The binder covered a patch of β-sheet, the adjoining loops and the N-terminal segment of oxidized purine nucleoside triphosphate hydrolase from Chlorophyta. Every structure and binding effect described here was a prediction, obtained by scoring computer-built interfaces rather than by measurement.

Target sequence: MALPDCLQPKLFTLVLVTDGRRVLLGKKKRGFGEGYFNGFGGKVEAGETIRDAASRELLEEAGIAADSLTHRGTLTFLFDDRPQPWEVHVFHSDSYTGMPTESEEMAPQWFDYDSIPYQQMWADDVFWYPLLLKGSACFRGTFHFVNTHTLVKRDLSEVPCLDGVDYKLC

Starting binder, 85 residues in three helices and their loops: QDDDDDDDDDDDEEVLAAVKAYMKKYEPEFLKLIKEYQKDGSPETAEKLKKFYHKVFMGFNKIFPGPDVSLYFRKWVMDIFKKAQ

Modelled complex:
Amino acid sequence: MALPDCLQPKLFTLVLVTDGRRVLLGKKKRGFGEGYFNGFGGKVEAGETIRDAASRELLEEAGIAADSLTHRGTLTFLFDDRPQPWEVHVFHSDSYTGMPTESEEMAPQWFDYDSIPYQQMWADDVFWYPLLLKGSACFRGTFHFVNTHTLVKRDLSEVPCLDGVDYKLC
Amino acid sequence: QDDDDDDDDDDDEEVLAAVKAYMKKYEPEFLKLIKEYQKDGSPETAEKLKKFYHKVFMGFNKIFPGPDVSLYFRKWVMDIFKKAQ
């Protein structure tokens, strides 16, 4: 049984691509989050899986195809001025085909792990990027924003694996 | 090894009691709005339910510790949908 459409969260994907010591981010060129660096992703569309949406958005925004995608986290974003929570499914890839290429929406750029520009990123990223970058552990989080950009509450936990786990406490 | 969740310390029981009290407080109005939405599915009943859902979720988030607040809240509301049938 699922909640009716009017109560479903907005589903998004986010892909972080790494090469062992650097992460590929894109500077958003237009729209929501313009000027911020982020991974690559967007809304999950009708008729596609979350994983398919992650692959599609990576290709559209950065011009690359991930050879594999590992589901590393699920983040819930609550906003005081929006009725729908955002549910972001975070994927990691360390192997891809193609060359990162600037698109209409994103300007890709590599950053060493110790030079990640957190001050030009959404306020939650500093808390969970280290979990993704340091190993293979998975994570679940909830972040509460007010006035769009101000983070006022965070809860974040590592979990052994997301595969076969349906977001229930064990 | 699975430290028995039902044999936990006092902090867990206080949190559970606060969560249950919050749910008991808001469940009647949820049930009412869900029944109205199920009856006609209009944009008006959907908007009322969405606004109430958001308000209650924000309050629930303040009292529920941990990263799984959305999962617990959705499960509770789904249980109310079952009761409304």

Each candidate was made from the parent, the best design up to that point, and compared with it. Replacements always refer to binder residues.

The first candidate combined G66->S and P67->Q in the loop between helices 2 and 3. G66 had made a backbone hydrogen bond to target D155, while P67 lay against R140, G141 and D155 and hydrogen-bonded through its backbone to T142. The candidate was inferior by the score and had no reliable pose. Glycine permits unusual backbone angles and proline restricts them, so the loop may have lost its shape.

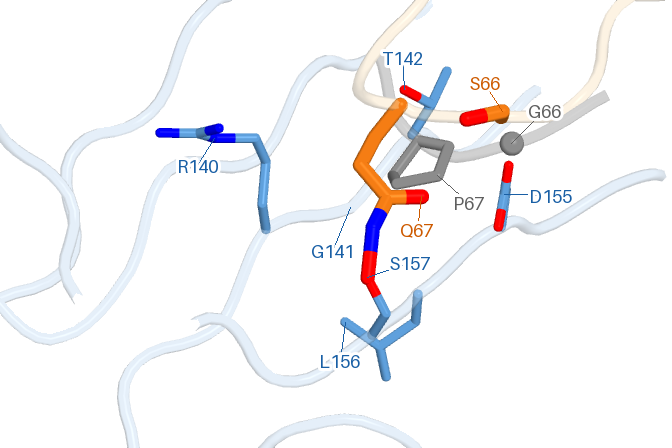
G66->S and P67->Q near target R140, T142 and D155, with old side chains gray, new ones orange and target residues blue. Here and below, any dashes link polar atoms that lie close in one sampled model; the text follows the consensus of the predictions, so the two can differ.

L49->N in helix 2 came with L71->F in helix 3. L49 had rested on target L7, and L71 only grazed D166. The modelled interface deteriorated, leaving the binder's placement uncertain. Polar asparagine was plausibly a poor partner for a leucine, though the added bulk at 71 could also have mattered.

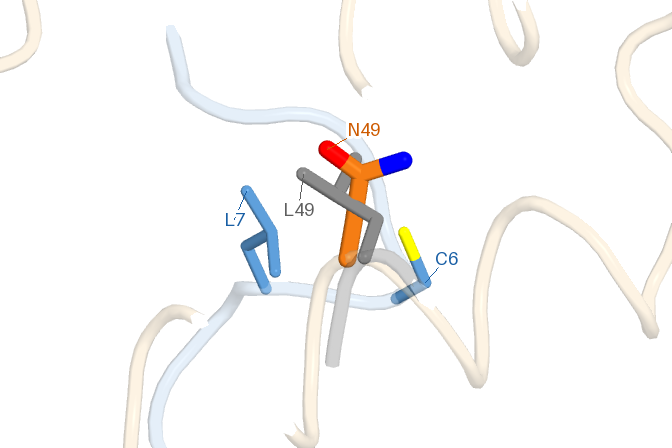
L49->N near target C6 and L7, with the variant laid onto the parent's pose.

H54->W and R74->I were tried together. In helix 2, H54 had hydrogen-bonded to the backbone of target F79 and R82 and contacted D80, R82 and P83; in helix 3, R74 touched L3. This pair scored as inferior, with no dependable pose. Tryptophan may have been too large to reproduce the histidine's hydrogen bonds.

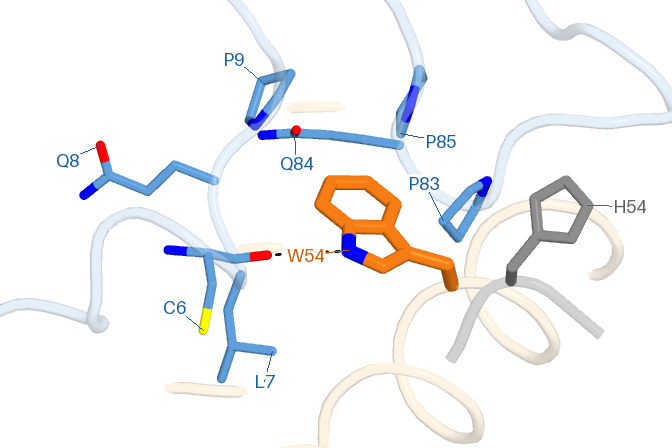
H54->W among target residues C6 to P9 and P83 to P85.

Q1->S changed a terminal residue with no steady target contact, and A46->K a helix 2 residue lying on target C6. The modelled interface improved greatly, and this candidate became the parent. K46 still met C6, while binder R74 gained target P9 and binder Q85 gained M1; Y37 lost C6 and H54 lost its packing on R82. These small shifts did not explain so large a gain.

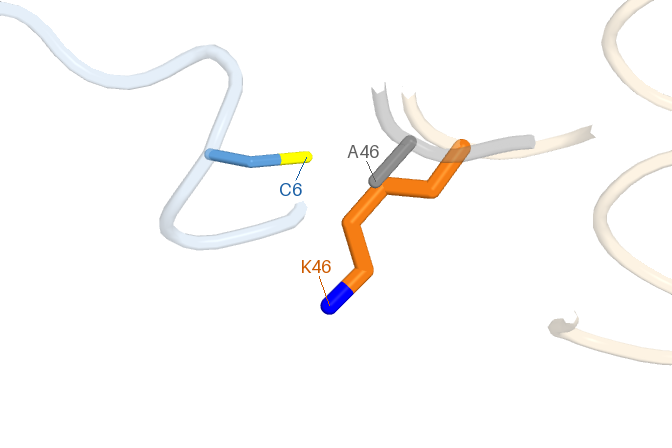
A46->K beside target C6.

P67->F and D68->L altered the connecting loop. P67 had been lying across target R140, G141, D155 and S157 with its backbone bonded to T142, and D68 formed a salt bridge with R140. The result was far inferior by the score. No pose could be trusted, perhaps because the loop lost both its rigid proline and its charge pairing.

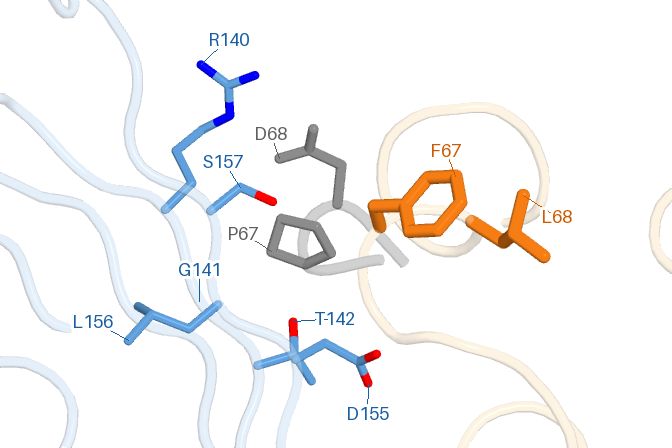
P67->F and D68->L near target R140, T142 and D155, with the variant laid onto the parent's pose.

K50->A shortened a helix 2 residue that touched target C6, and P67->Y replaced the same proline on the sheet. The modelled interface deteriorated sharply, without a credible pose. All the substitutes tried at 67 had accompanied a decline, suggesting a need for proline, although none was tested alone.

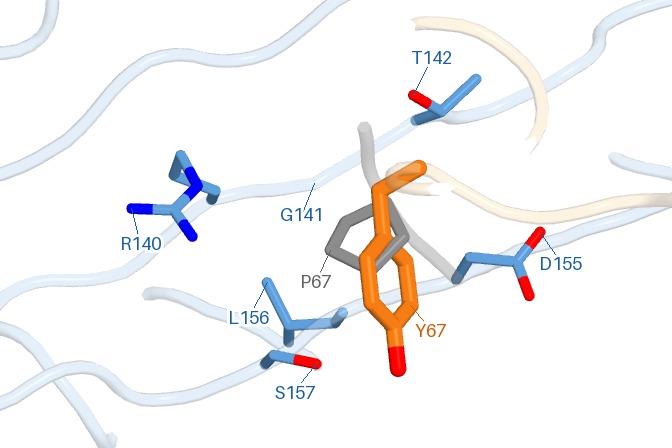
P67->Y near target R140, T142 and D155, with the variant laid onto the parent's pose.

F57->Y was paired with V69->A. F57, in helix 2, had sat on target L78 and P85, and V69, in helix 3, on T142. By the score the candidate was much inferior. The binder took a different pose, in which Y57 hydrogen-bonded to the backbone of D80 and lay against R82 and P83, while A69 had no steady partner. The hydroxyl may have suited the nonpolar site poorly, and alanine was probably too short.

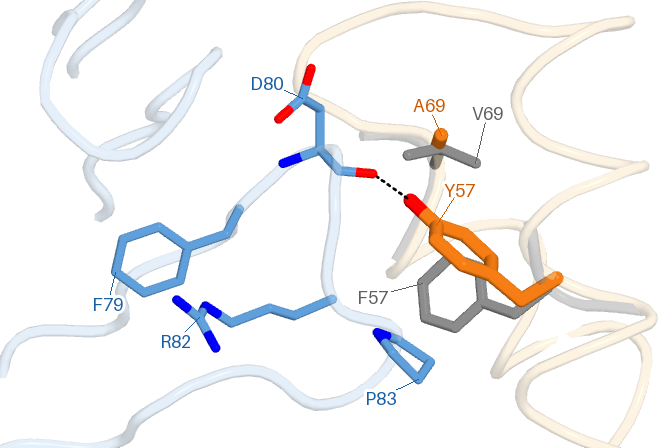
F57->Y near target F79, D80, R82 and P83, with the old binder laid onto the new pose.

D3->N changed the acidic tail, which made no steady contact there, and M58->I changed a helix 2 residue resting on target L78 and H144. The candidate proved superior by the score and was carried forward. I58 kept both partners, binder H54 hydrogen-bonded to the F79 backbone, and Q85 lost M1. A stiffer hydrophobic side chain may have fitted the sheet better, but the tail replacement could have contributed.

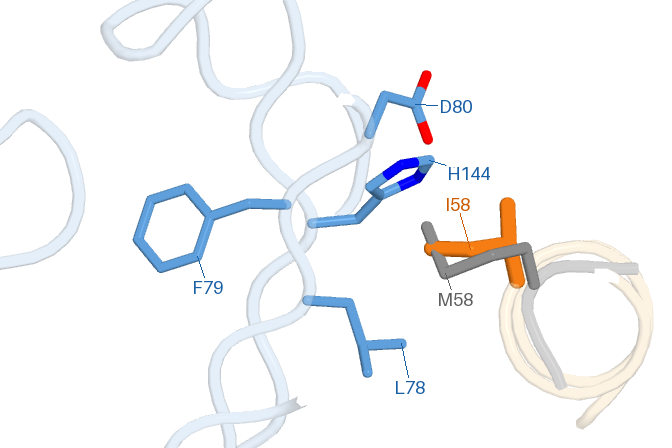
M58->I near target L78, F79, D80 and H144.

K46->S, K62->N and S70->E came next. K46 had touched target C6, K62 at the end of helix 2 had brushed H144 and K153, and S70 in helix 3 had lain on T76. The modelled interface deteriorated badly. S46 and N62 made only glancing contacts. E70 hydrogen-bonded to T76 but sat close to target E87, and binder R74 lost its salt bridge to that glutamate, making charge repulsion a likely cause. The loop also lost F64's backbone bond to K153 and P67's packing on D155.

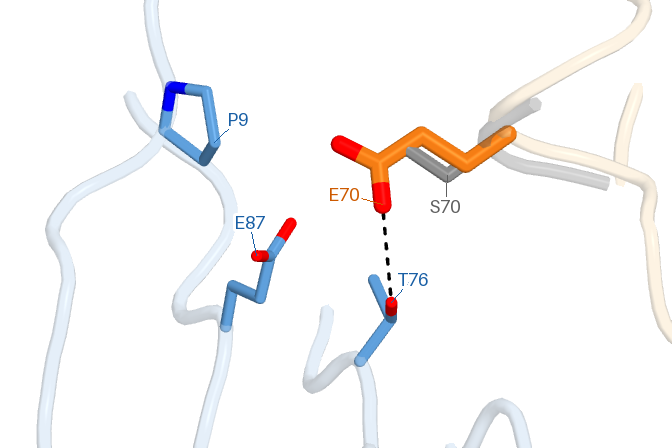
S70->E near target P9, T76 and E87.

D2->N, at a tail position without a steady partner, accompanied K46->S at the contact with target C6. The score was essentially unchanged, so the parent stayed. S46 hardly reached C6, K50 moved from C6 to Q84, and H54 and F57 gained P85 and T76 respectively, while the loop lost some contact with D155 and R140. Lysine at 46 thus seemed dispensable.

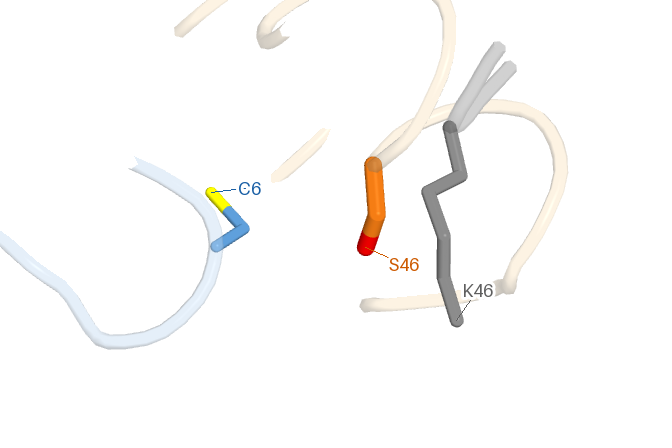
K46->S beside target C6.

The same tail replacement, D2->N, was then combined with G66->S, at the glycine bonded to target D155. This candidate was inferior by the score. S66 made no steady contact, F64 lost its bond to K153, and P67 left S157. Since D2->N had appeared harmless before, a distorted loop was the likelier explanation.

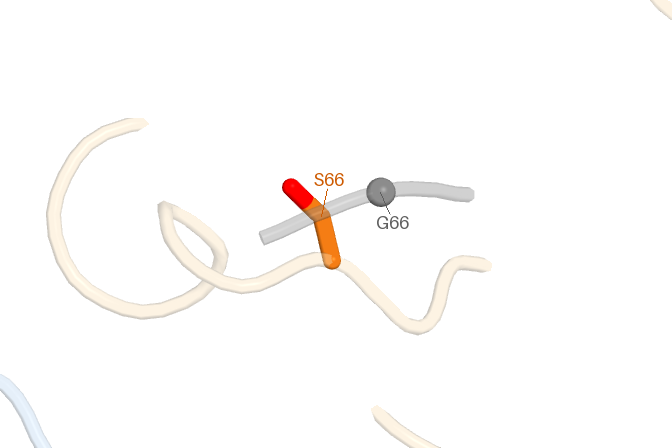
G66->S with the old binder laid onto the new pose and no target residue close enough to be drawn.

E47->D, at a helix 2 position with no steady contact, joined G66->S at the D155 contact. A large deterioration of the modelled interface followed. The binder adopted another pose, with neither new residue steadily engaging the target. Serine may again have disturbed the loop, and aspartate may have weakened the helix.

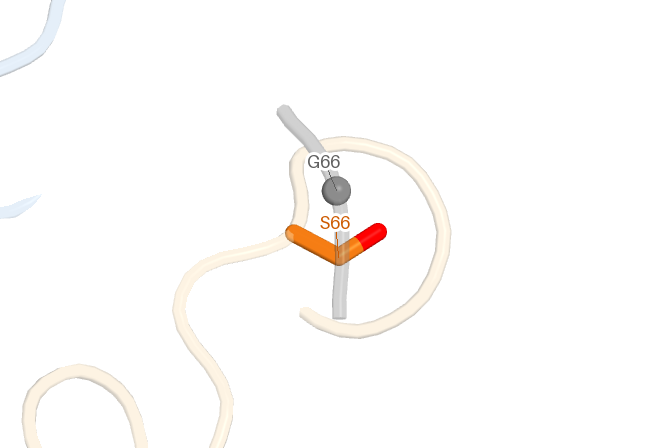
G66->S with the old binder laid onto the new pose and no target residue within drawing distance.

G66->S was also tried with R74->K. Alongside G66's bond to target D155, this put in play an arginine that lay against L3 and P9, hydrogen-bonded to Q8 and formed a salt bridge with E87. The candidate was far inferior by the score and lacked a reliable pose. Either replacement could have been responsible.

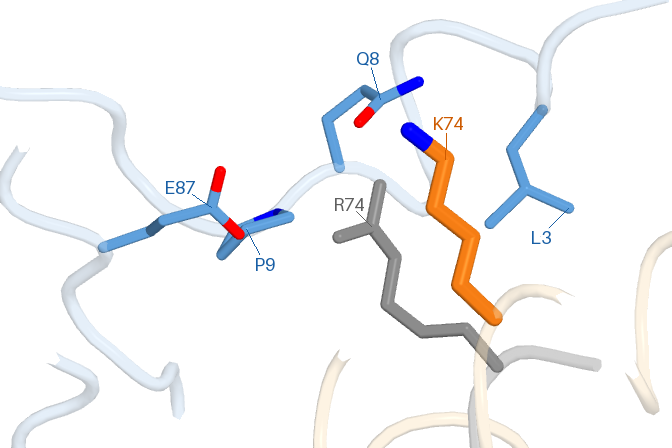
R74->K near target L3, Q8, P9 and E87.

K51->R, at a helix 2 position without a steady partner, was paired with R74->K at that same cluster of contacts. The modelled interface deteriorated severely, and no convincing pose emerged. Lysine kept the charge but lacked the broad guanidinium group, which may have been needed to reach several partners at once.

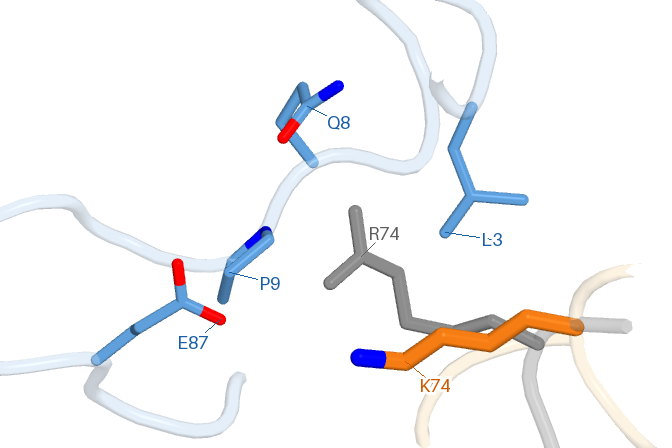
R74->K with target L3, Q8, P9 and E87 around it.

K46->S and K51->R were combined with F81->Y. K46 had touched target C6, K51 had no steady contact, and F81 in helix 3 had covered L3, P4 and L7. The modelled interface improved, giving a new parent. S46 only skimmed C6, R51 reached P83, and Y81 lay on M1 and P4. Binder L49, K50 and Y53 gained C6, Q84 and P85 respectively, though K50 lost C6, Y53 lost L3 and G66 lost its bond to D155. Wider coverage of the target's loops may have helped. That K51->R was tolerated here pointed to R74->K as the previous candidate's weakness.

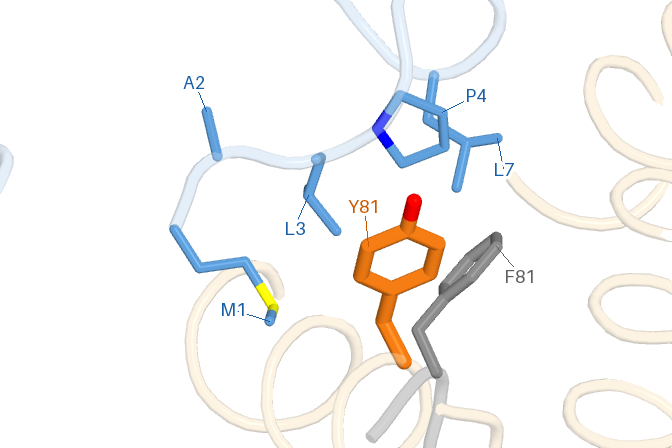
F81->Y against target M1, A2, L3, P4 and L7.

K50->R changed the residue now touching target Q84, and M78->Q a helix 3 residue spread over M1, A2 and L3. Superior by the score, this candidate took over as parent. R50 spanned C6 and Q84, while Q78 retained only L3. Binder I34, Y53 and H54 gained packing on L7, Q8 and F79 respectively, and S70 lost a hydrogen bond to T76. Arginine's reach across two target segments was a plausible benefit, though it was not isolated.

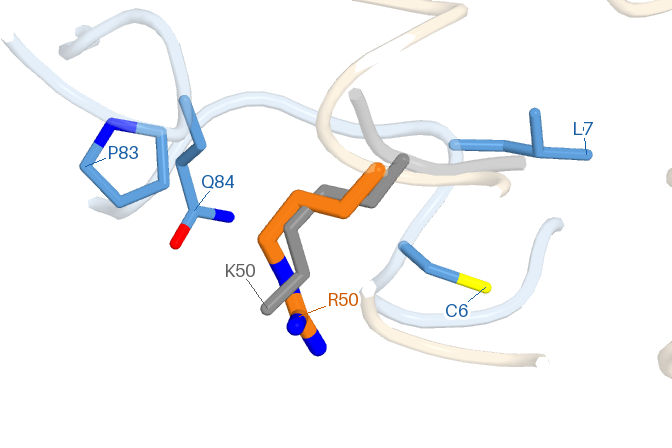
K50->R near target C6, L7, P83 and Q84.

R50->A, F57->Y and L71->K were made together. R50 had bridged target C6 and Q84, F57 had rested on T76, L78 and P85, and L71 had lain against R140. The modelled interface deteriorated greatly. In a shifted pose, A50 kept only C6, Y57 kept P85 and hydrogen-bonded to E87, and K71 had no steady partner. Despite new contacts elsewhere, binder R51 lost P83, Y53 lost P85 and H54 lost its bond to F79. Tyrosine at 57 had again left L78, perhaps drawn toward a polar partner, and K71 may have been repelled by R140.

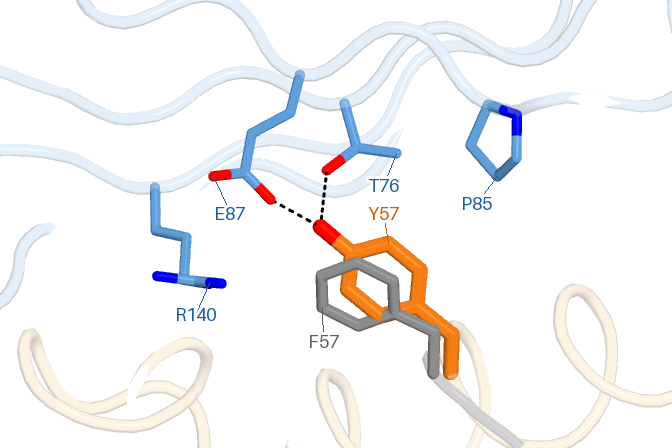
F57->Y near target T76, P85, E87 and R140, with the old binder laid onto the new pose.

The best design was therefore the candidate that introduced K50->R and M78->Q. It was far superior to the start by the score and had a confidently predicted interface. Its other retained differences were Q1->S, D3->N, A46->S, K51->R, M58->I and F81->Y.

Final sequence: SDNDDDDDDDDDEEVLAAVKAYMKKYEPEFLKLIKEYQKDGSPETSEKLRRFYHKVFIGFNKIFPGPDVSLYFRKWVQDIYKKAQ

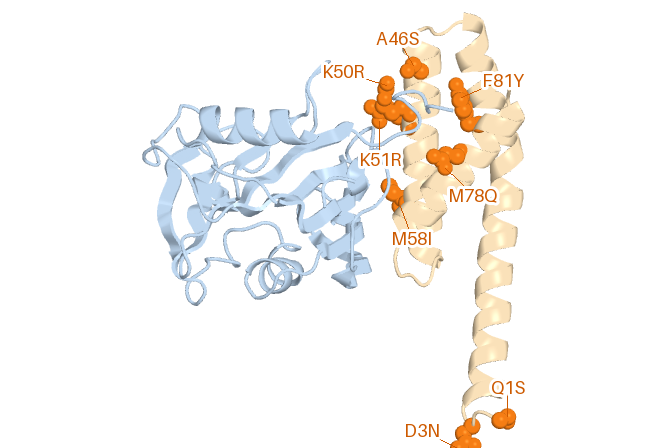
The final complex, with the target pale blue, the binder pale orange and side chains that differ from the start as orange spheres.

The predictions favored hydrophobic or aromatic cover for the target's N-terminal L3, P4, C6 and L7, supplied by binder I34, Y37, L49, Y53, V77 and Y81. Over target L78 they favored nonpolar F57 and I58, with V69 on T142. Along the target's F79 to P85 stretch, H54 provided hydrogen bonds to the backbone, and the long side chains of R50 and R51 added reach. Charges were best matched by binder D68 opposite R140 and R74 opposite E87. The loop fared best with G66 and P67, probably for its shape, since in the final model its backbone bonds to K153 and D155 came from neighboring residues. Although every replacement was tested in combination, the predictions argued against replacing that glycine or proline, tyrosine at 57, tryptophan at 54, asparagine at 49, an acid at 70 and anything in place of arginine at 74 among the residues tried.